# Designing a minibinder for a DUF2383 domain-containing protein

The target is a DUF2383 domain-containing protein from Verrucomicrobiaceae.

Target sequence: MNTETRNCVSACNKLLRGEISAIETYQQALEKFADSPHRATIDQILDDHRKSADALRKHIADMGGTADTESGLWGQFAKAVEGTAKLMGDGPAIAALKQGEEHGISEYKEAINDPGVMAEAKVMYRDTLIPRLQKHIAVLEALPT

Starting binder sequence: QERGYTVAELHRALSEVQREFFAVMHRIDHSPTGEASDDDERALRSLKRRARRILRLLRRLAQ

This is the structural model for those sequences.
Amino acid sequence: MNTETRNCVSACNKLLRGEISAIETYQQALEKFADSPHRATIDQILDDHRKSADALRKHIADMGGTADTESGLWGQFAKAVEGTAKLMGDGPAIAALKQGEEHGISEYKEAINDPGVMAEAKVMYRDTLIPRLQKHIAVLEALPT
Amino acid sequence: QERGYTVAELHRALSEVQREFFAVMHRIDHSPTGEASDDDERALRSLKRRARRILRLLRRLAQ
């Protein structure tokens, strides 16, 4: 695997860790919203993040790289704040999820501008993965609170 | 006269903690080694303490 491919695998793994973090976050959110009319929306967004993580894993594998399996620092932070979602009303909890989606878009946009990232990866980020995050923000904003 | 925190203020404070955590993660991920510096580790410990304090205050207000 040449240097160009190694750099792209590294960038893809940073994004994959972000998607794993989102999966963990939405799993916790699903517990809060288990008996809420919002449950179906939260579950759909979680499924989308699983699909995005799978797309990143497949691209890393196609490049001959090894996909990361853990979110790392996010897992440690999530444990420290785990009880917060239960104490929040629906509005603030949804706002926190939206803030996470906005962060994810920022990370993908940075990767698109990274000369070390292959053009095919940038196409996937721009045409498939960012639009999913934009959709998540829109559906979260539409939830009644 | 002493003013306590509102629920709204505590939620905003937690949003700020989350934003700062994302900034620290970004800095670590884009460092030459990909590893947290001593300053990064201190920042993460401080963010965890702030989050837990906010949680304790929110719990007290929920009584």

All structures and outcomes here are computed predictions, plausible but unconfirmed by measurement.

## 1. D29E

Binder Asp29 touches target Lys14, with a backbone hydrogen bond, and forms a salt bridge with target Arg17. What does a longer acid do?

The modelled interface holds steady, and the starting design remains the parent sequence, the best so far on which each variant is built. Glu29 trades the salt bridge for a hydrogen bond to target Trp74, perhaps an even exchange.

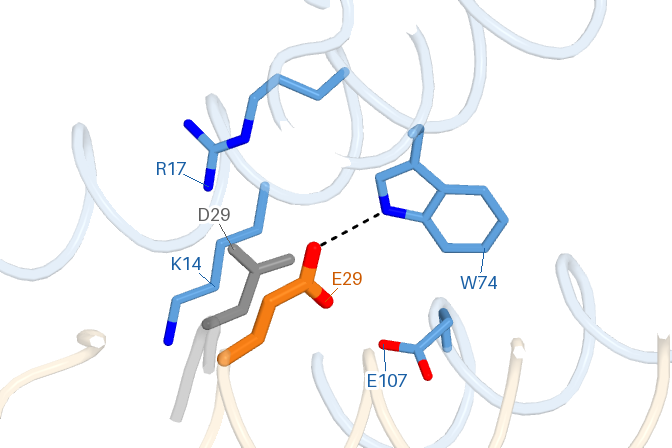
D29E, with the old side chain in gray, the new in orange, and target Lys14, Arg17, Trp74 and Glu107 in blue. These views use one predicted model apiece and draw its polar contacts as dashes; the discussion ignores those that don't recur across predictions.

## 2. L55T

Binder Leu55 rests against target Thr84. How does a small polar residue fare here?

The modelled interface improves, and L55T joins the parent sequence. Thr55 hydrogen-bonds to Thr84, whose hydroxyl probably benefits from a polar partner. Binder Arg52 also comes to touch target Ala80.

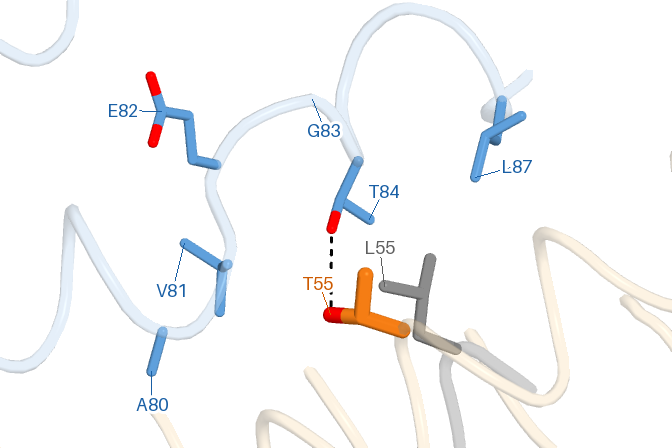
L55T beside target Ala80, Thr84 and Leu87.

## 3. Q18R/D29E

Binder Gln18 touches target Trp74, Phe77 and Gln99 and hydrogen-bonds to the backbone of Ala96, while binder Asp29 engages target Lys14 and Arg17. What if both grow longer?

The modelled interface deteriorates, so neither swap is kept. Glu29 preserves the old contacts, but Arg18 bonds to target Gln99 in place of Ala96 and leaves Trp74. Losing the backbone bond may matter, though the swaps are not separated here.

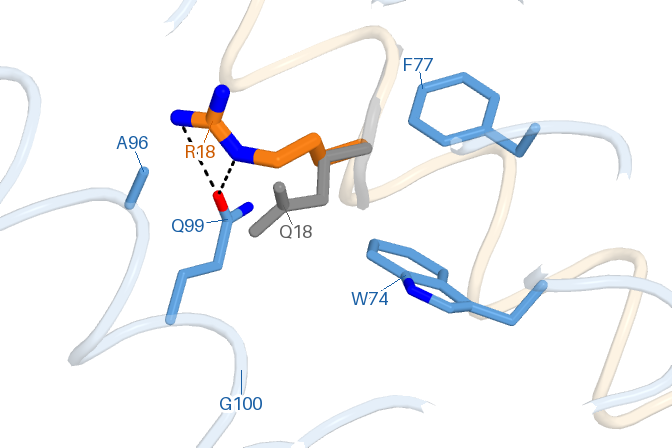
Q18R among target Trp74, Phe77, Ala96 and Gln99.

## 4. K48I

Binder Lys48 lies against target Gln76 and hydrogen-bonds to it. What happens with a branched hydrocarbon?

This swap makes the modelled interface deteriorate and is dropped. Ile48 touches target Leu73, Gln76 and Phe77, but its side chain cannot hydrogen-bond, and binder Ser15 loses its bonds to target Gln99. The added packing apparently fails to compensate.

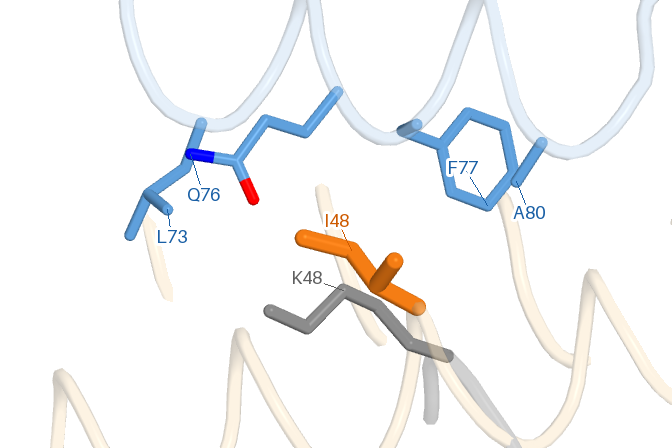
K48I with target Leu73, Gln76, Phe77 and Ala80.

## 5. K48V/L58A

Binder Lys48 bonds to target Gln76, and binder Leu58 meets target Leu87. What comes of shrinking both?

The modelled interface deteriorates, and the parent sequence stands. Val48 has no lasting target contact, whereas Ala58 touches target Leu87 and Met88. The lost Gln76 bond is a plausible cause, but L58A could contribute.

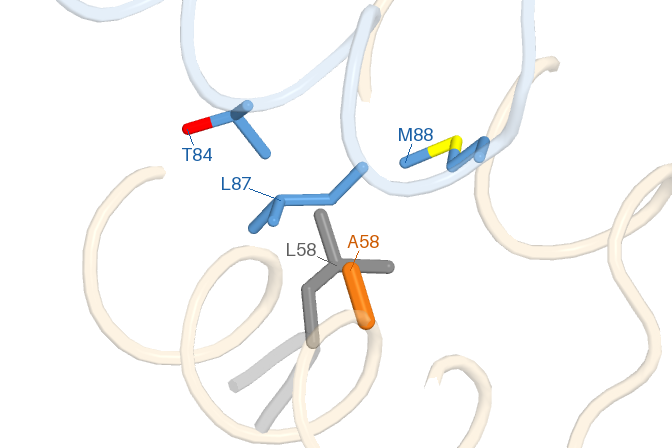
L58A near target Thr84, Leu87 and Met88.

## 6. R52Y

Binder Arg52 leans on target Ala80. How does an aromatic ring compare?

With tyrosine the modelled interface deteriorates, so arginine stays. Tyr52 finds no stable partner on the target, and binder Thr55 touches target Thr84 without its hydrogen bond. A rigid ring may fit less readily than a flexible chain.

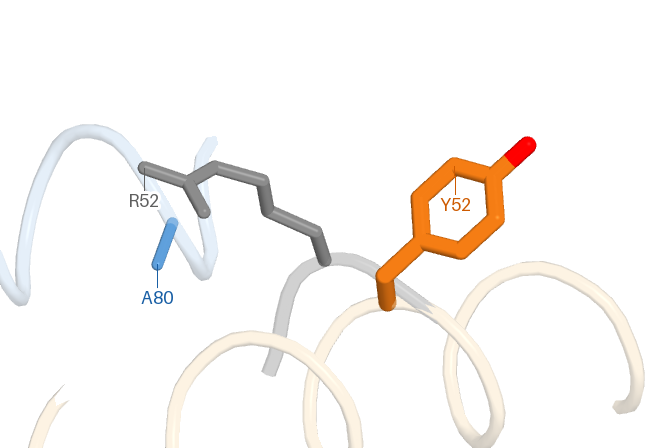
R52Y and target Ala80.

## 7. L44V

Binder Leu44 contacts target Leu73. What does a shorter hydrophobic side chain do?

The modelled interface improves, and L44V is carried forward. Val44 still reaches Leu73. Binder Gln18 gains a hydrogen bond to target Gln99 while leaving Trp74 and Phe77, and binder Thr55 settles against target Thr84. The smaller residue may let the helices seat differently.

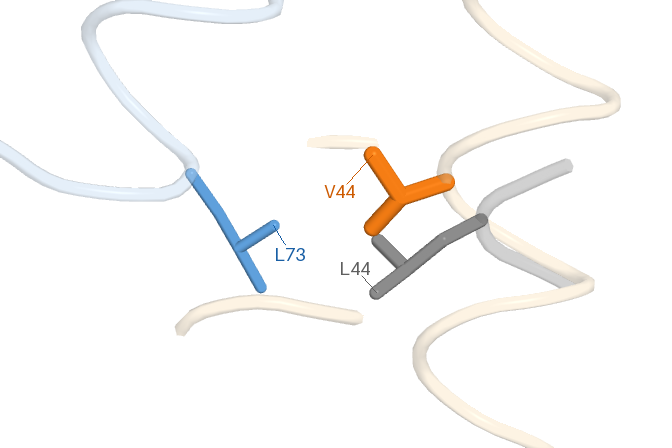
L44V beside target Leu73.

## 8. R12A

Binder Arg12, in the first helix, has no lasting contact with the target. Does trimming it matter?

The modelled interface is essentially unchanged, and the swap is not kept. Ala12 is likewise unengaged, which probably explains the result, although binder His26 gains packing against target Glu110.

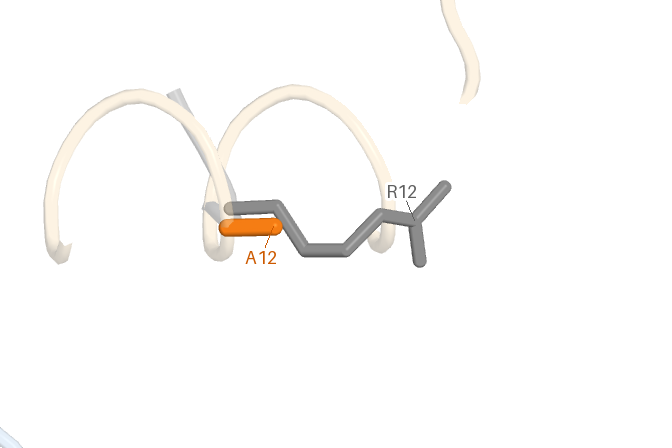
R12A, with no target residue near enough to draw.

## 9. L47R

Binder Leu47, in the second helix, only grazes target Phe77. What follows from a long, charged replacement?

The modelled interface deteriorates, and leucine is retained. Arg47 makes no persistent target contact, and binder Val44 loses target Leu73. A charge may be poorly tolerated beside this hydrophobic patch.

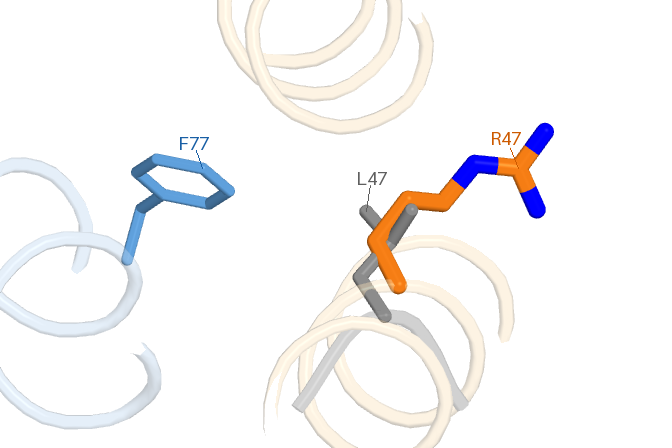
L47R near target Phe77.

## 10. S37D

Binder Ser37 sits in the loop between the helices, without a regular target partner. What does a negative charge change?

The modelled interface stays about level, and the parent sequence keeps serine. Asp37 gains no contacts, presumably because it lies too far from the target.

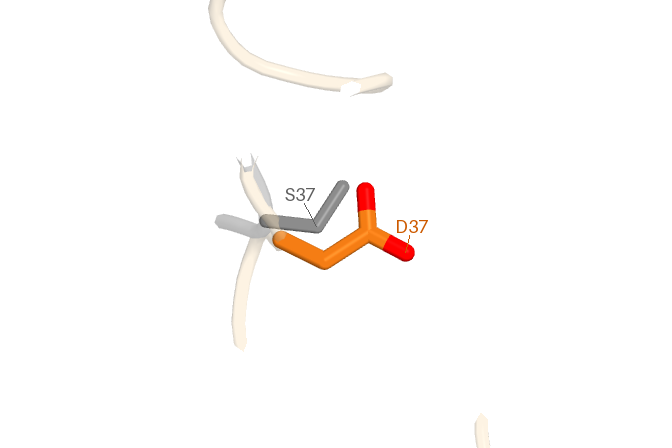
S37D, with no target residue close enough to show.

## 11. D29E/E41Q

Binder Asp29 now only rests against target Lys14, and binder Glu41 has no stable target contact. How do a longer acid and a neutral amide fare together?

The modelled interface improves, and both swaps enter the parent sequence. Glu29 adds a backbone hydrogen bond with target Lys14, a salt bridge with Arg17 and a hydrogen bond to Trp74, despite nearing the like charge of target Glu107. Binder His30 bonds to Glu107, while Gln41 stays unengaged.

Glutamate's reach may help. However, D29E alone is neutral on the starting design, so neither swap can take sole credit.

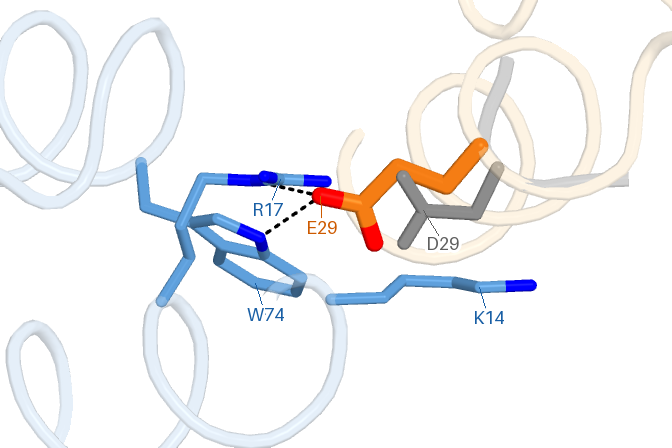
D29E with target Lys14, Arg17 and Trp74.

## 12. K48I/R50Q

Binder Lys48 bonds to target Gln76 and now also touches Ala80, while binder Arg50 has no lasting target partner. What if both positive charges go?

The modelled interface deteriorates sharply, and the variant is discarded. Ile48 touches only target Phe77, and Gln50 remains unengaged. Hydrogen bonds from binder His30 to target Glu110 and from binder Thr55 to target Thr84 also vanish, suggesting a disturbance well beyond the swapped sites.

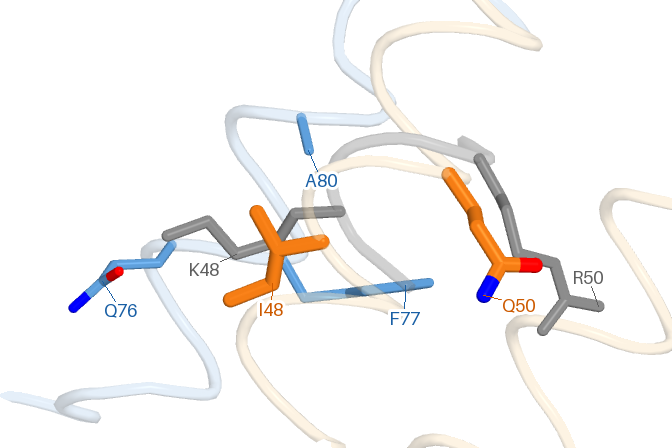
K48I/R50Q with target Gln76, Phe77 and Ala80.

## 13. H11I/Q18R

Binder His11 sits against target Met88 and Pro92, and binder Gln18 bonds to target Gln99 and the Ala96 backbone. What does this pair of swaps do?

The modelled interface comes out about even, and neither is adopted. Ile11 keeps histidine's partners, while Arg18 loses the Ala96 bond and touches target Phe77. Binder Thr55 gives up its bond to target Thr84, but it and binder Arg59 bond to the target backbone at Ala80 and Glu82, respectively. Gains and losses may cancel.

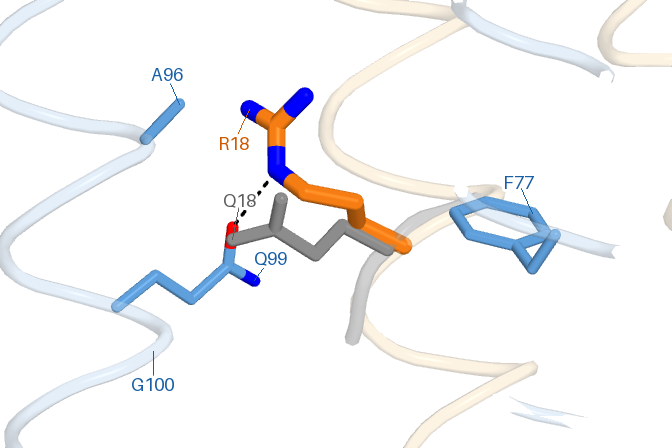
Q18R beside target Phe77, Ala96, Gln99 and Gly100.

## 14. K48I

Binder Lys48 still bonds to target Gln76 and touches Ala80. How does isoleucine alone fare in the current parent sequence?

The modelled interface deteriorates, so lysine stays. Ile48 merely brushes target Gln76, Phe77 and Ala80, and the bonds from binder His30 to target Glu110 and binder Thr55 to target Thr84 go again. Losing the Gln76 bond probably unsettles the fit. The larger drop in variant 12 suggests that R50Q adds harm there, for reasons the contacts leave unclear.

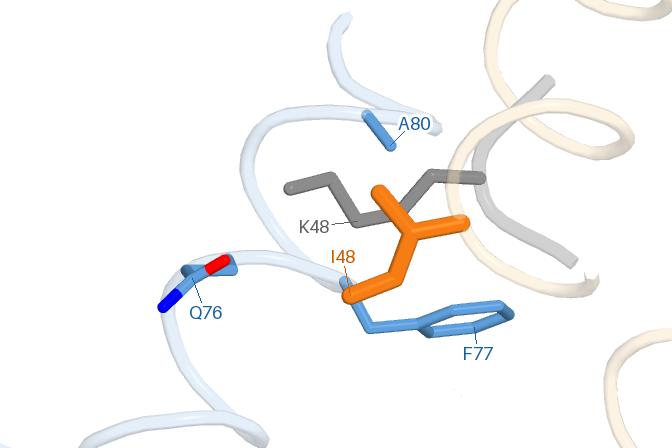
K48I near target Gln76, Phe77 and Ala80.

## 15. K48R

What happens when arginine replaces binder Lys48 against target Gln76 and Ala80?

Little changes in the modelled interface, and lysine remains. Arg48 keeps the Gln76 hydrogen bond and the packing, and also touches target Phe77. A long, positively charged hydrogen-bond donor seems to suit this site.

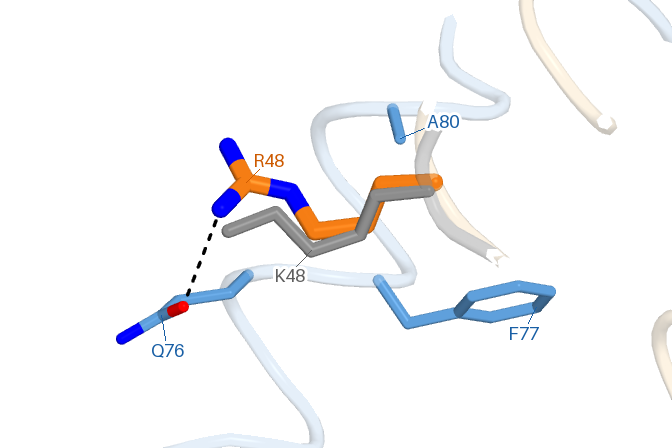
K48R with target Gln76, Phe77 and Ala80.

## 16. V7K/Q18R

Binder Val7 has no regular target contact, while binder Gln18 bonds to target Gln99 and the Ala96 backbone. What results from making both positive?

The modelled interface deteriorates greatly, and both swaps are dropped. Lys7 finds no target partner, Arg18 loses the Ala96 bond, and binder Glu29 loses its bond to target Trp74. Packing by binder Leu14 and Thr55 also recedes, despite new hydrogen bonds from binder Ser15 and His26. Since variant 13 tolerates Arg18, the lost Ala96 bond alone does not explain so large a drop.

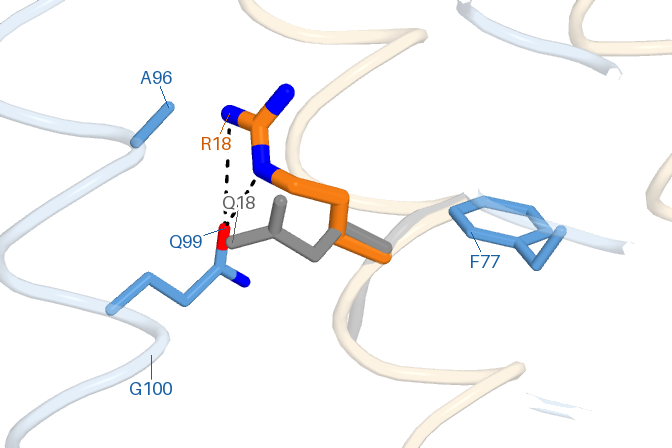
Q18R among target Phe77, Ala96, Gln99 and Gly100.

## What this target wants from a binder

The best design is variant 11, carrying D29E/E41Q/L44V/L55T. Its modelled interface is greatly improved over the start and is predicted with confidence.

Final binder sequence: QERGYTVAELHRALSEVQREFFAVMHRIEHSPTGEASDDDQRAVRSLKRRARRITRLLRRLAQ

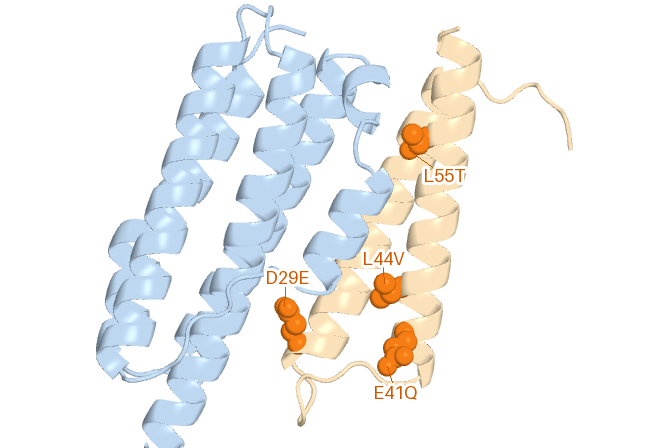
The final complex, with the target in pale blue, the binder in pale orange and side chains that differ from the start as orange spheres.

The predictions favor a hydrophobic center bordered by polar contacts. On the binder's first helix, Val17, Phe21, Phe22 and Met25 cover target Leu73, Trp74 and Phe77, though no variant tests their replacement. Binder Gln18 offers an amide to target Ala96 and Gln99. Binder Glu29, adopted together with Gln41, reaches target Lys14, Arg17 and Trp74, while binder His26 and His30 bond to target Glu110.

On the binder's second helix, the predictions favor a compact hydrophobic residue at 44 for target Leu73, lysine or arginine at 48 for target Gln76, arginine at 52 for target Ala80, and threonine at 55 for target Thr84. They argue against branched hydrocarbons at binder position 48, arginine at 47 and tyrosine at 52. Arginine at 18, tried only alongside other swaps, never accompanies a predicted improvement.